Antibody substitutions at a phosphopantetheine-binding domain

A serine at the start of a helix marks this site, with hydrophobic side chains and an acidic patch nearby. The target is a phosphopantetheine-binding protein from Actinomycetes, possibly one domain of it, and the binder is an antibody Fv. Every structure and binding outcome here comes from computation, not measurement.

Target: MADDSSQVSSDGELADRVARIWRDVLNAHDRSAQATFFDLGGQSIAAVRIAGRVEDELGIQVDVGMLFEDSDLDGFTRHVRAMAGQSDAPAAGA

Starting design: VH: QVQLVQSGAEVKKPGASVKVSCKAFGYTFTRHQIHWVRQAPGQGLEWVGWINPKRGRINYAQKFQGRVTMTRDTSISTAYMELSRLRSDDTAVYYCARFPDGILALGIWGQGTMVTVSS VL: DIQMTQSPSSVSASVGDRVTIACRASESVESLLNWYQQRPGKAPQLLIYAASNLQSGVPSRFSGSGSGTDFTLTINSLQPEDFATYYCQQNLDNSVTFGGGTKLEIK

Folding the sequences together gives this model.
Amino acid sequence: MADDSSQVSSDGELADRVARIWRDVLNAHDRSAQATFFDLGGQSIAAVRIAGRVEDELGIQVDVGMLFEDSDLDGFTRHVRAMAGQSDAPAAGA
Amino acid sequence: QVQLVQSGAEVKKPGASVKVSCKAFGYTFTRHQIHWVRQAPGQGLEWVGWINPKRGRINYAQKFQGRVTMTRDTSISTAYMELSRLRSDDTAVYYCARFPDGILALGIWGQGTMVTVSS
Amino acid sequence: DIQMTQSPSSVSASVGDRVTIACRASESVESLLNWYQQRPGKAPQLLIYAASNLQSGVPSRFSGSGSGTDFTLTINSLQPEDFATYYCQQNLDNSVTFGGGTKLEIK
Repeated sequence: MADDSSQVSSDGELADRVARIWRDVLNAHDRSAQATFFDLGGQSIAAVRIAGRVEDELGIQVDVGMLFEDSDLDGFTRHVRAMAGQSDAPAAGA
Repeated sequence: QVQLVQSGAEVKKPGASVKVSCKAFGYTFTRHQIHWVRQAPGQGLEWVGWINPKRGRINYAQKFQGRVTMTRDTSISTAYMELSRLRSDDTAVYYCARFPDGILALGIWGQGTMVTVSS
Repeated sequence: DIQMTQSPSSVSASVGDRVTIACRASESVESLLNWYQQRPGKAPQLLIYAASNLQSGVPSRFSGSGSGTDFTLTINSLQPEDFATYYCQQNLDNSVTFGGGTKLEIK
């Protein structure tokens, strides 16, 4: 029986990876999912690190300034999903 | 077309308060912090603080704690900075500014508002 | 607060000269260091962000370098329009701190 992560939708895997990056950089493993970037002590260097890891690990370029909207994890995850949909128009079926 | 337009010059007496406005055009107001920076005549740039318009979160420079209040009205895309208990050394040009998209630096500036404090 | 020290406080130079302006932070700001030009009577204008990236529209004679605590702005072929005051600025810790400025006077 394979690890169920291989059967998780790409949206679910994306959300899990974004959450890990967010919690790692903001040191927020024990914090509410509703705590915002600035609630968690977010600073410019953290925003650069989050955006950099999202690009490196997921291949998605995000607007680093969006983190300064003071969004929570769900808000940031929606931004990453939106940028994933914009970053490359998918080739037709292939 | 991204633009910050500030209110006009003010002349105030010591002890009074002043409220400077900064109206945003050409972008979604709630997506970008507004910073306030002042400059006394012949002097350098001095950061006053920022407001995040989405939730109203503020961060003030320590020097201005207790005298500055930053607010916003998202329905008219306008940020405000109020400075109370004015002294003559508060005479300065007050600027609002924000980061351009994708850049963590103050690349978009209002035209400045001269506040003169004199008896 | 992170303190920013600029040197020199003023400099006079001739058109065509290379001018170097230094900025030192009291603790590491990594690469989160910006440079601004301010001409008399005008709002500041962003020249360089994240230590070394030129803002759109800034002439290539401007360059920035450094990381950590020591940063440099260089103007490689000084032009008459470069008469201005230059400021460094950090925003690592959500507070913004400007250097004291360097006034560049063209002979």

Binder residues carry H: (heavy chain) or L: (light chain), and target residues have no prefix. Numbering is sequential along each chain. Each step alters the incumbent, the best design so far, and is compared with it.

1. Q: What follows from H:Arg57 to Lys with L:Leu92 to Ile? The arginine forms salt bridges with Asp39 and Asp70, hydrogen-bonds to Thr36 and lies against Phe38. The leucine touches Ile45 and shares a backbone hydrogen bond with Ser44. A: The modelled interaction gets much weaker. No reliable pose emerges, so keeping the positive charge is apparently not enough.

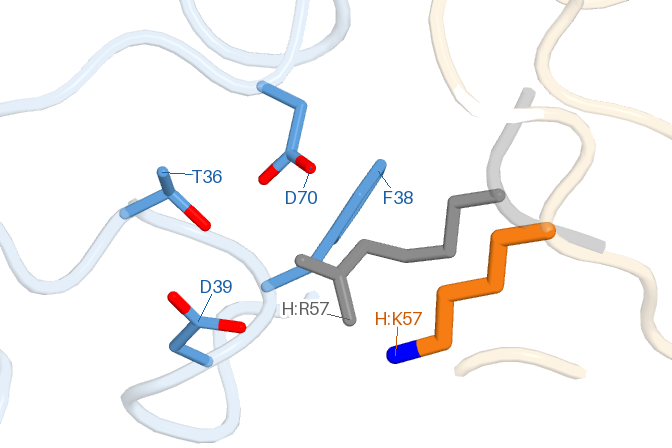
H:Arg57 to Lys, with the old side chain gray, the new one orange, and target residues Thr36, Phe38, Asp39 and Asp70 blue. The close-ups each come from a single predicted structure, whose polar contacts are dashed; the text counts only contacts that most of the models share.

2. Q: How about H:Arg57 to His, at the same acidic patch, with L:Asp93 to Ser, where the aspartate only grazes Gln43? A: The calculation strongly disfavors the pair and finds no dependable pose. Having more contacts to lose, H:Arg57 is the likelier cause.

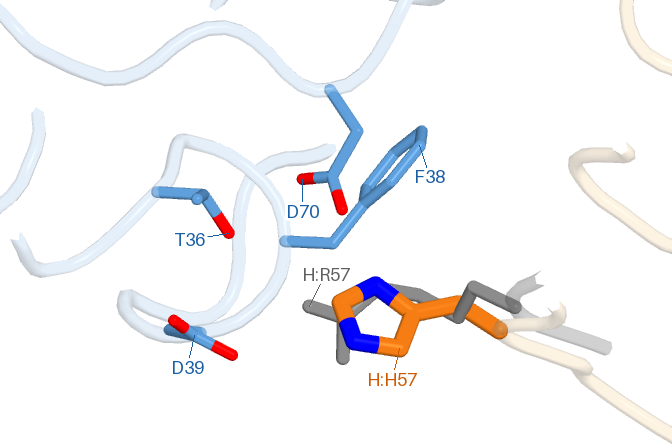
H:Arg57 to His, beside Thr36, Phe38, Asp39 and Asp70.

3. Q: What if H:Arg57 to Lys accompanies H:Gln33 to Leu, replacing a glutamine that rests on Phe68? A: This is computed to be very unfavorable. The binder's placement is uncertain, leaving no contacts to interpret.

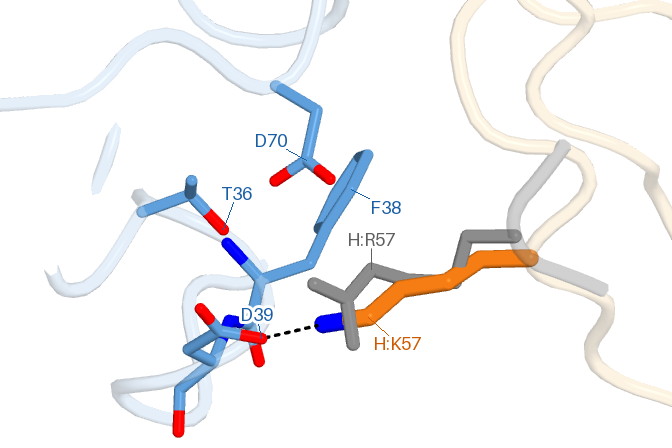
H:Arg57 to Lys, near Thr36, Phe38, Asp39 and Asp70.

4. Q: How does H:Arg57 to Met fare with L:Glu30 to Asn? The glutamate touches Ile45 and forms a salt bridge with Arg49. A: The modelled interaction is about unchanged, and the incumbent stays. H:Met57 keeps only Phe38, and L:Asn30 only Ile45. H:Arg55 leaves Thr36 and Asp70 to pair with Asp39, while L:Asn94 gains Ser44 and Phe68. Retained packing and these shifts may offset the lost salt bridges.

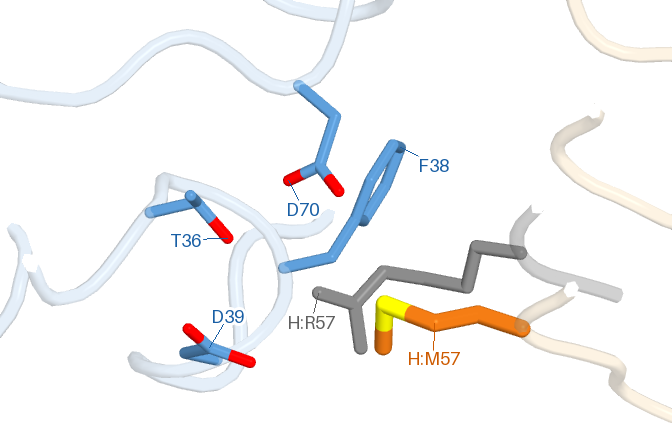
H:Arg57 to Met, with Thr36, Phe38, Asp39 and Asp70.

5. Q: What about H:Arg57 to His with H:Arg31 to Asn, replacing the salt-bridge partner of Glu69? A: The pair is heavily disfavored by the calculation, with no trustworthy pose. Removing both arginines from an acidic surface may be responsible.

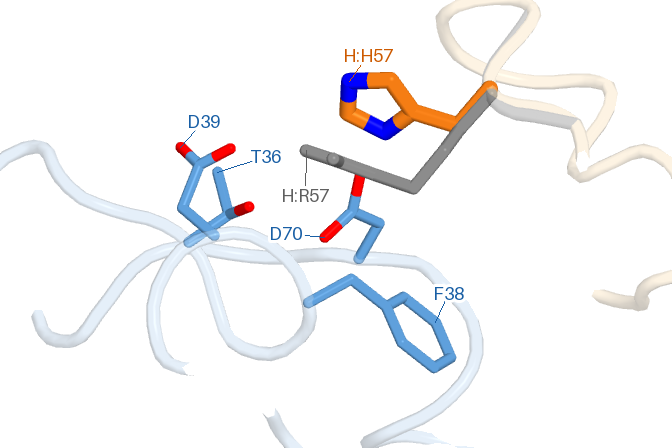
H:Arg57 to His, overlaid on the incumbent's pose beside Thr36, Phe38, Asp39 and Asp70.

6. Q: And H:Arg57 to Lys with L:Asn94 to Phe? The asparagine contacts Phe38 and Gln43 and hydrogen-bonds to the Gly42 backbone. A: A far weaker modelled interaction results, without a settled pose. A phenyl ring cannot make that bond, although H:Lys57 is also suspect.

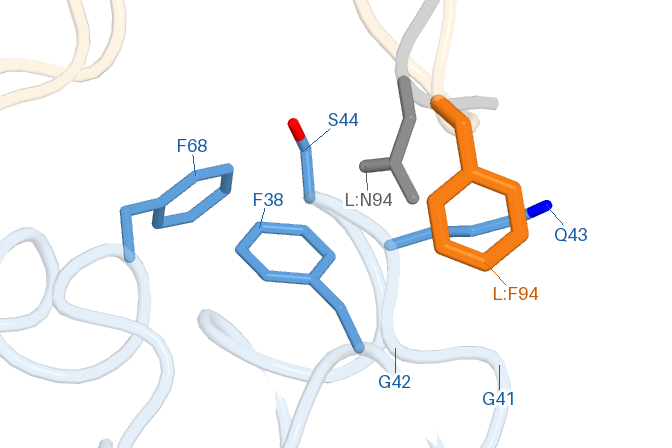
L:Asn94 to Phe, overlaid on the incumbent's pose among Phe38, Gly41, Gly42, Gln43, Ser44 and Phe68.

7. Q: What comes of H:Asn52 to Leu with L:Asn91 to Tyr? The first asparagine hydrogen-bonds to the Phe68 backbone, and the second bonds to Ser44 through its own backbone. A: The modelled interaction gets stronger, and both substitutions carry forward. H:Leu52 lies against Phe38, Glu69 and Asp70, while L:Tyr91 keeps the Ser44 bond and reaches Phe68. The added packing probably outweighs the lost hydrogen bond and H:Arg55's lost contacts with Thr36 and Asp70.

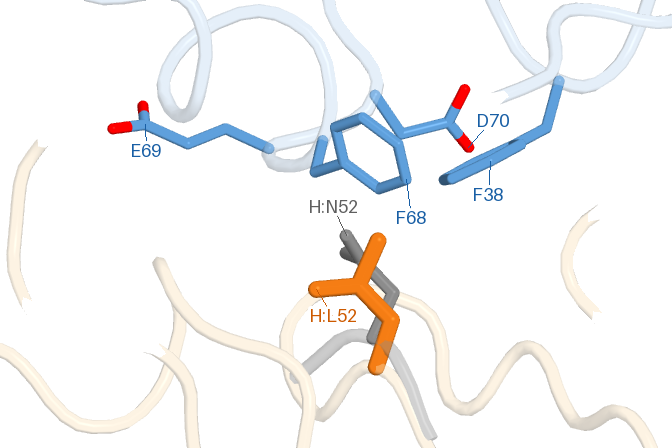
H:Asn52 to Leu, among Phe38, Phe68, Glu69 and Asp70.

8. Q: What happens with H:Trp50 to Met and L:Glu30 to Met? The tryptophan rests on Phe38, and the glutamate meets Ile45 and Arg49. A: The change is computed to be highly unfavorable, and no convincing pose remains. Losing the broad ring, the salt bridge or both could explain it.

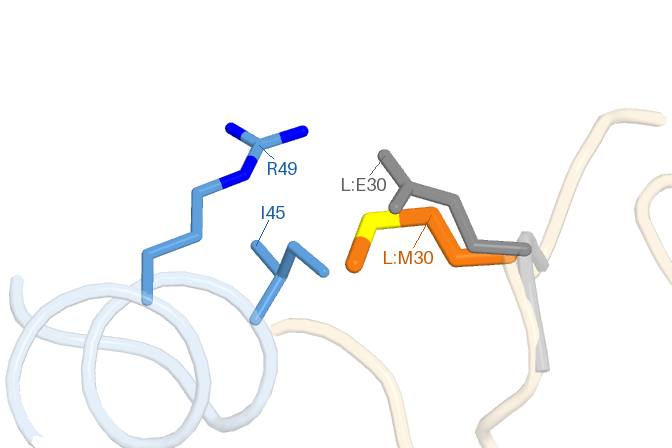
L:Glu30 to Met, overlaid on the incumbent's pose near Ile45 and Arg49.

9. Q: How do H:Arg31 to Asn and L:Leu92 to Asp compare, at positions touching Glu69 and Ile45 respectively? A: The calculation sharply disfavors them and cannot place the binder reliably. A carboxylate beside nonpolar Ile45 is plausibly costly, as is giving up the Glu69 contact.

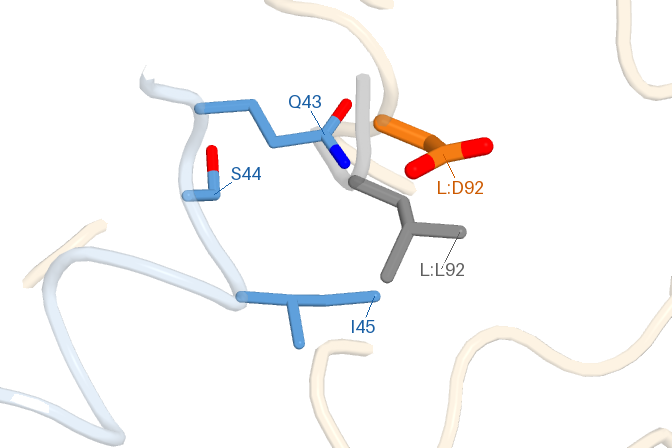
L:Leu92 to Asp, beside Gln43, Ser44 and Ile45.

10. Q: What of H:Gln33 to Leu with L:Leu92 to Tyr? The glutamine now only brushes Phe38 and Phe68, and the leucine still meets Ser44 and Ile45. A: Favored by the calculation, both enter the incumbent. H:Leu33 sits against Phe68, and L:Tyr92 rests on Ile45, its backbone bond moving there from Ser44. L:Leu32 gains Val48 and H:Arg55 bonds to the Asp70 backbone, while H:Leu104 loses Ser44. Better hydrophobic coverage is a likely reason.

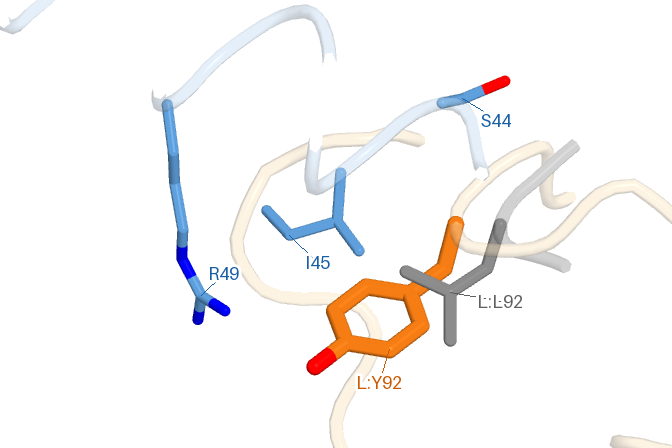
L:Leu92 to Tyr, with Ser44, Ile45 and Arg49.

11. Q: What do H:Leu33 to Trp and L:Tyr92 to Phe do at those Phe68 and Ile45 contacts? A: The modelled interaction gets much weaker. Both positions keep their partners and a few contacts appear elsewhere, so contacts do not explain the result. Tryptophan may be too bulky, or the tyrosine hydroxyl may matter.

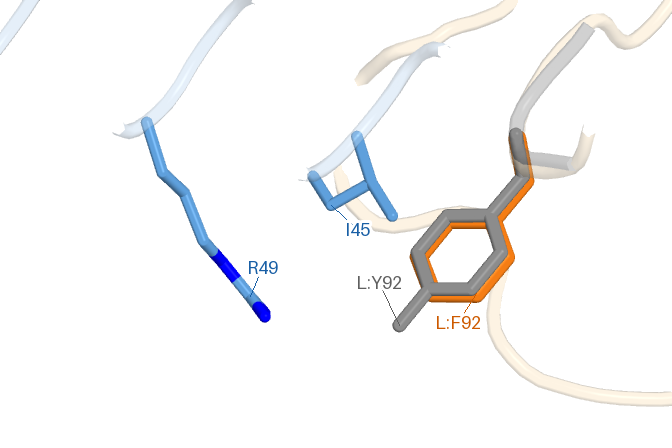
L:Tyr92 to Phe, near Ile45 and Arg49.

12. Q: How does H:Leu33 to Lys fare with H:Leu52 to Phe? These leucines currently touch Phe68 and Asp70 respectively. A: The pair is computed to be very unfavorable, with no credible pose. Lysine may bury a charge against Phe68, and the larger ring may crowd its neighbors.

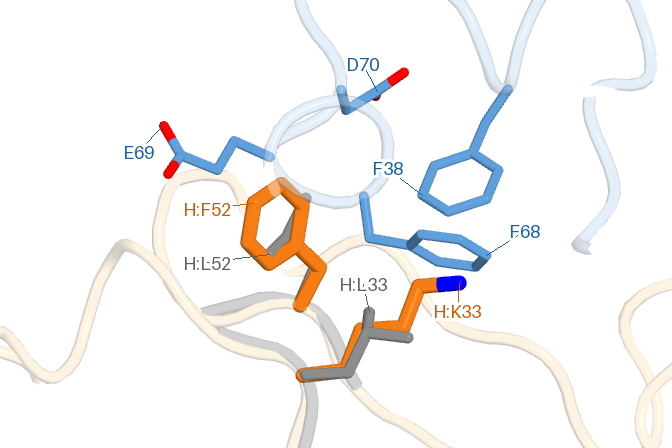
H:Leu52 to Phe and H:Leu33 to Lys, overlaid on the incumbent's pose with Phe38, Phe68, Glu69 and Asp70.

13. Q: What follows from L:Leu32 to Phe with L:Tyr91 to Phe? The leucine contacts Ile45 and Val48, and the tyrosine now leans on Ser44. A: The calculation favors the pair, and both are kept. L:Phe32 spans Ser44, Ile45 and Val48, while L:Phe91 meets Phe68 and retains the backbone bond to Ser44. Aromatic packing seems to outweigh the loss of L:Tyr92's backbone bond and of salt bridges from H:Arg55 to Asp70 and L:Glu30 to Arg49, even with H:Asp101 now near like-charged Asp63.

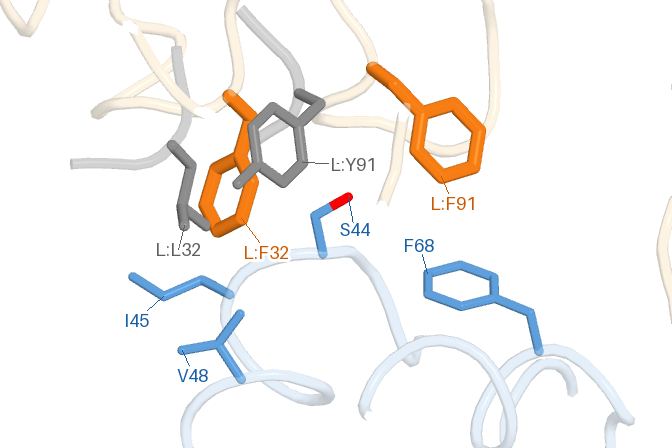
L:Leu32 to Phe and L:Tyr91 to Phe, among Ser44, Ile45, Val48 and Phe68.

14. Q: What about L:Phe91 to Tyr with L:Tyr92 to Leu? The phenylalanine touches Phe68, while the tyrosine now just skims Gln43 and Ser44. A: The modelled interaction gets weaker. L:Tyr91 rests on Ser44 instead of Phe68, and L:Leu92 makes only glancing contact. H:Arg55 regains its Asp70 salt bridge, which apparently cannot compensate for the lost ring contact.

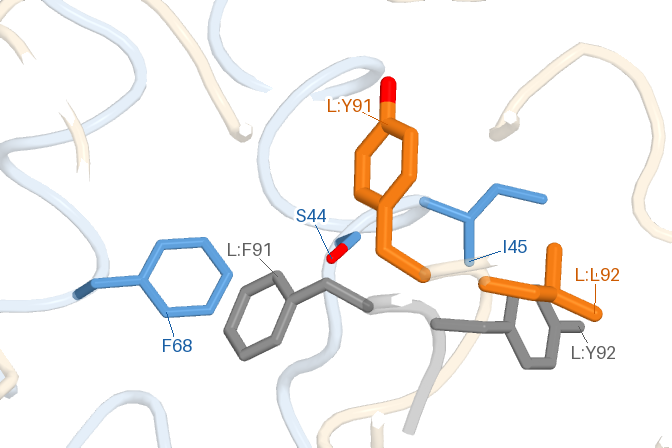
L:Phe91 to Tyr and L:Tyr92 to Leu, beside Ser44, Ile45 and Phe68.

15. Q: What happens with H:Trp50 to Tyr and L:Asn94 to Leu? Both old residues touch Phe38, and the asparagine also bonds to Gly42. A: This is strongly disfavored by the calculation. H:Tyr50 has no stable target contact, and L:Leu94 meets Phe38, Gln43 and Phe68 but lacks the hydrogen bond. Either loss could be responsible.

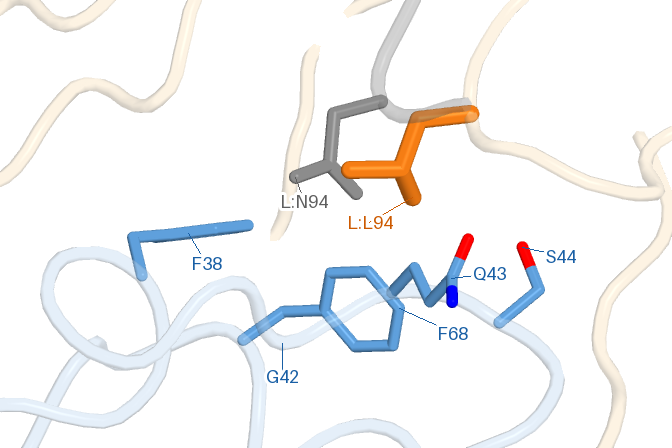
L:Asn94 to Leu, among Phe38, Gly42, Gln43, Ser44 and Phe68.

The best design comes from step 13 and differs from the start by H:Leu33, H:Leu52, L:Phe32, L:Phe91 and L:Tyr92. Its modelled interaction is far stronger than the starting design's, and its interface is predicted with moderate confidence.

Final design: VH: QVQLVQSGAEVKKPGASVKVSCKAFGYTFTRHLIHWVRQAPGQGLEWVGWILPKRGRINYAQKFQGRVTMTRDTSISTAYMELSRLRSDDTAVYYCARFPDGILALGIWGQGTMVTVSS VL: DIQMTQSPSSVSASVGDRVTIACRASESVESFLNWYQQRPGKAPQLLIYAASNLQSGVPSRFSGSGSGTDFTLTINSLQPEDFATYYCQQFYDNSVTFGGGTKLEIK

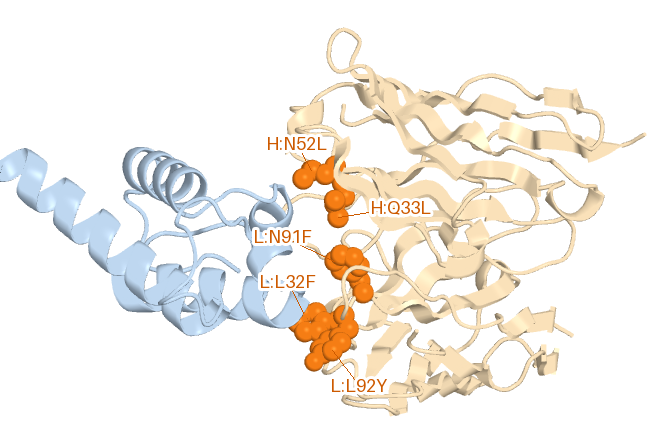
The final complex, with the target pale blue, the binder pale orange and side chains that differ from the start as orange spheres.

Substitutions come in pairs throughout, so individual preferences are inferences. The predictions favor hydrophobic cover: H:Leu33, H:Leu104 and L:Phe91 around Phe68, H:Trp50 on Phe38, L:Phe32 over Ile45 and Val48, and H:Leu52 alongside Glu69 and Asp70. They retain hydrogen bonds from L:Asn94 to Gly42 and from the L:Phe91 backbone to Ser44. At the acidic edge they favor keeping H:Arg31 and H:Arg57, though methionine is tolerated at the latter in one pairing. L:Tyr92 is preferred for reasons its final contacts leave unclear.

The predictions argue against lysine or histidine at H:57, tryptophan or lysine at H:33, phenylalanine at H:52, smaller residues at H:50, aspartate at L:92, and nonpolar side chains at L:94.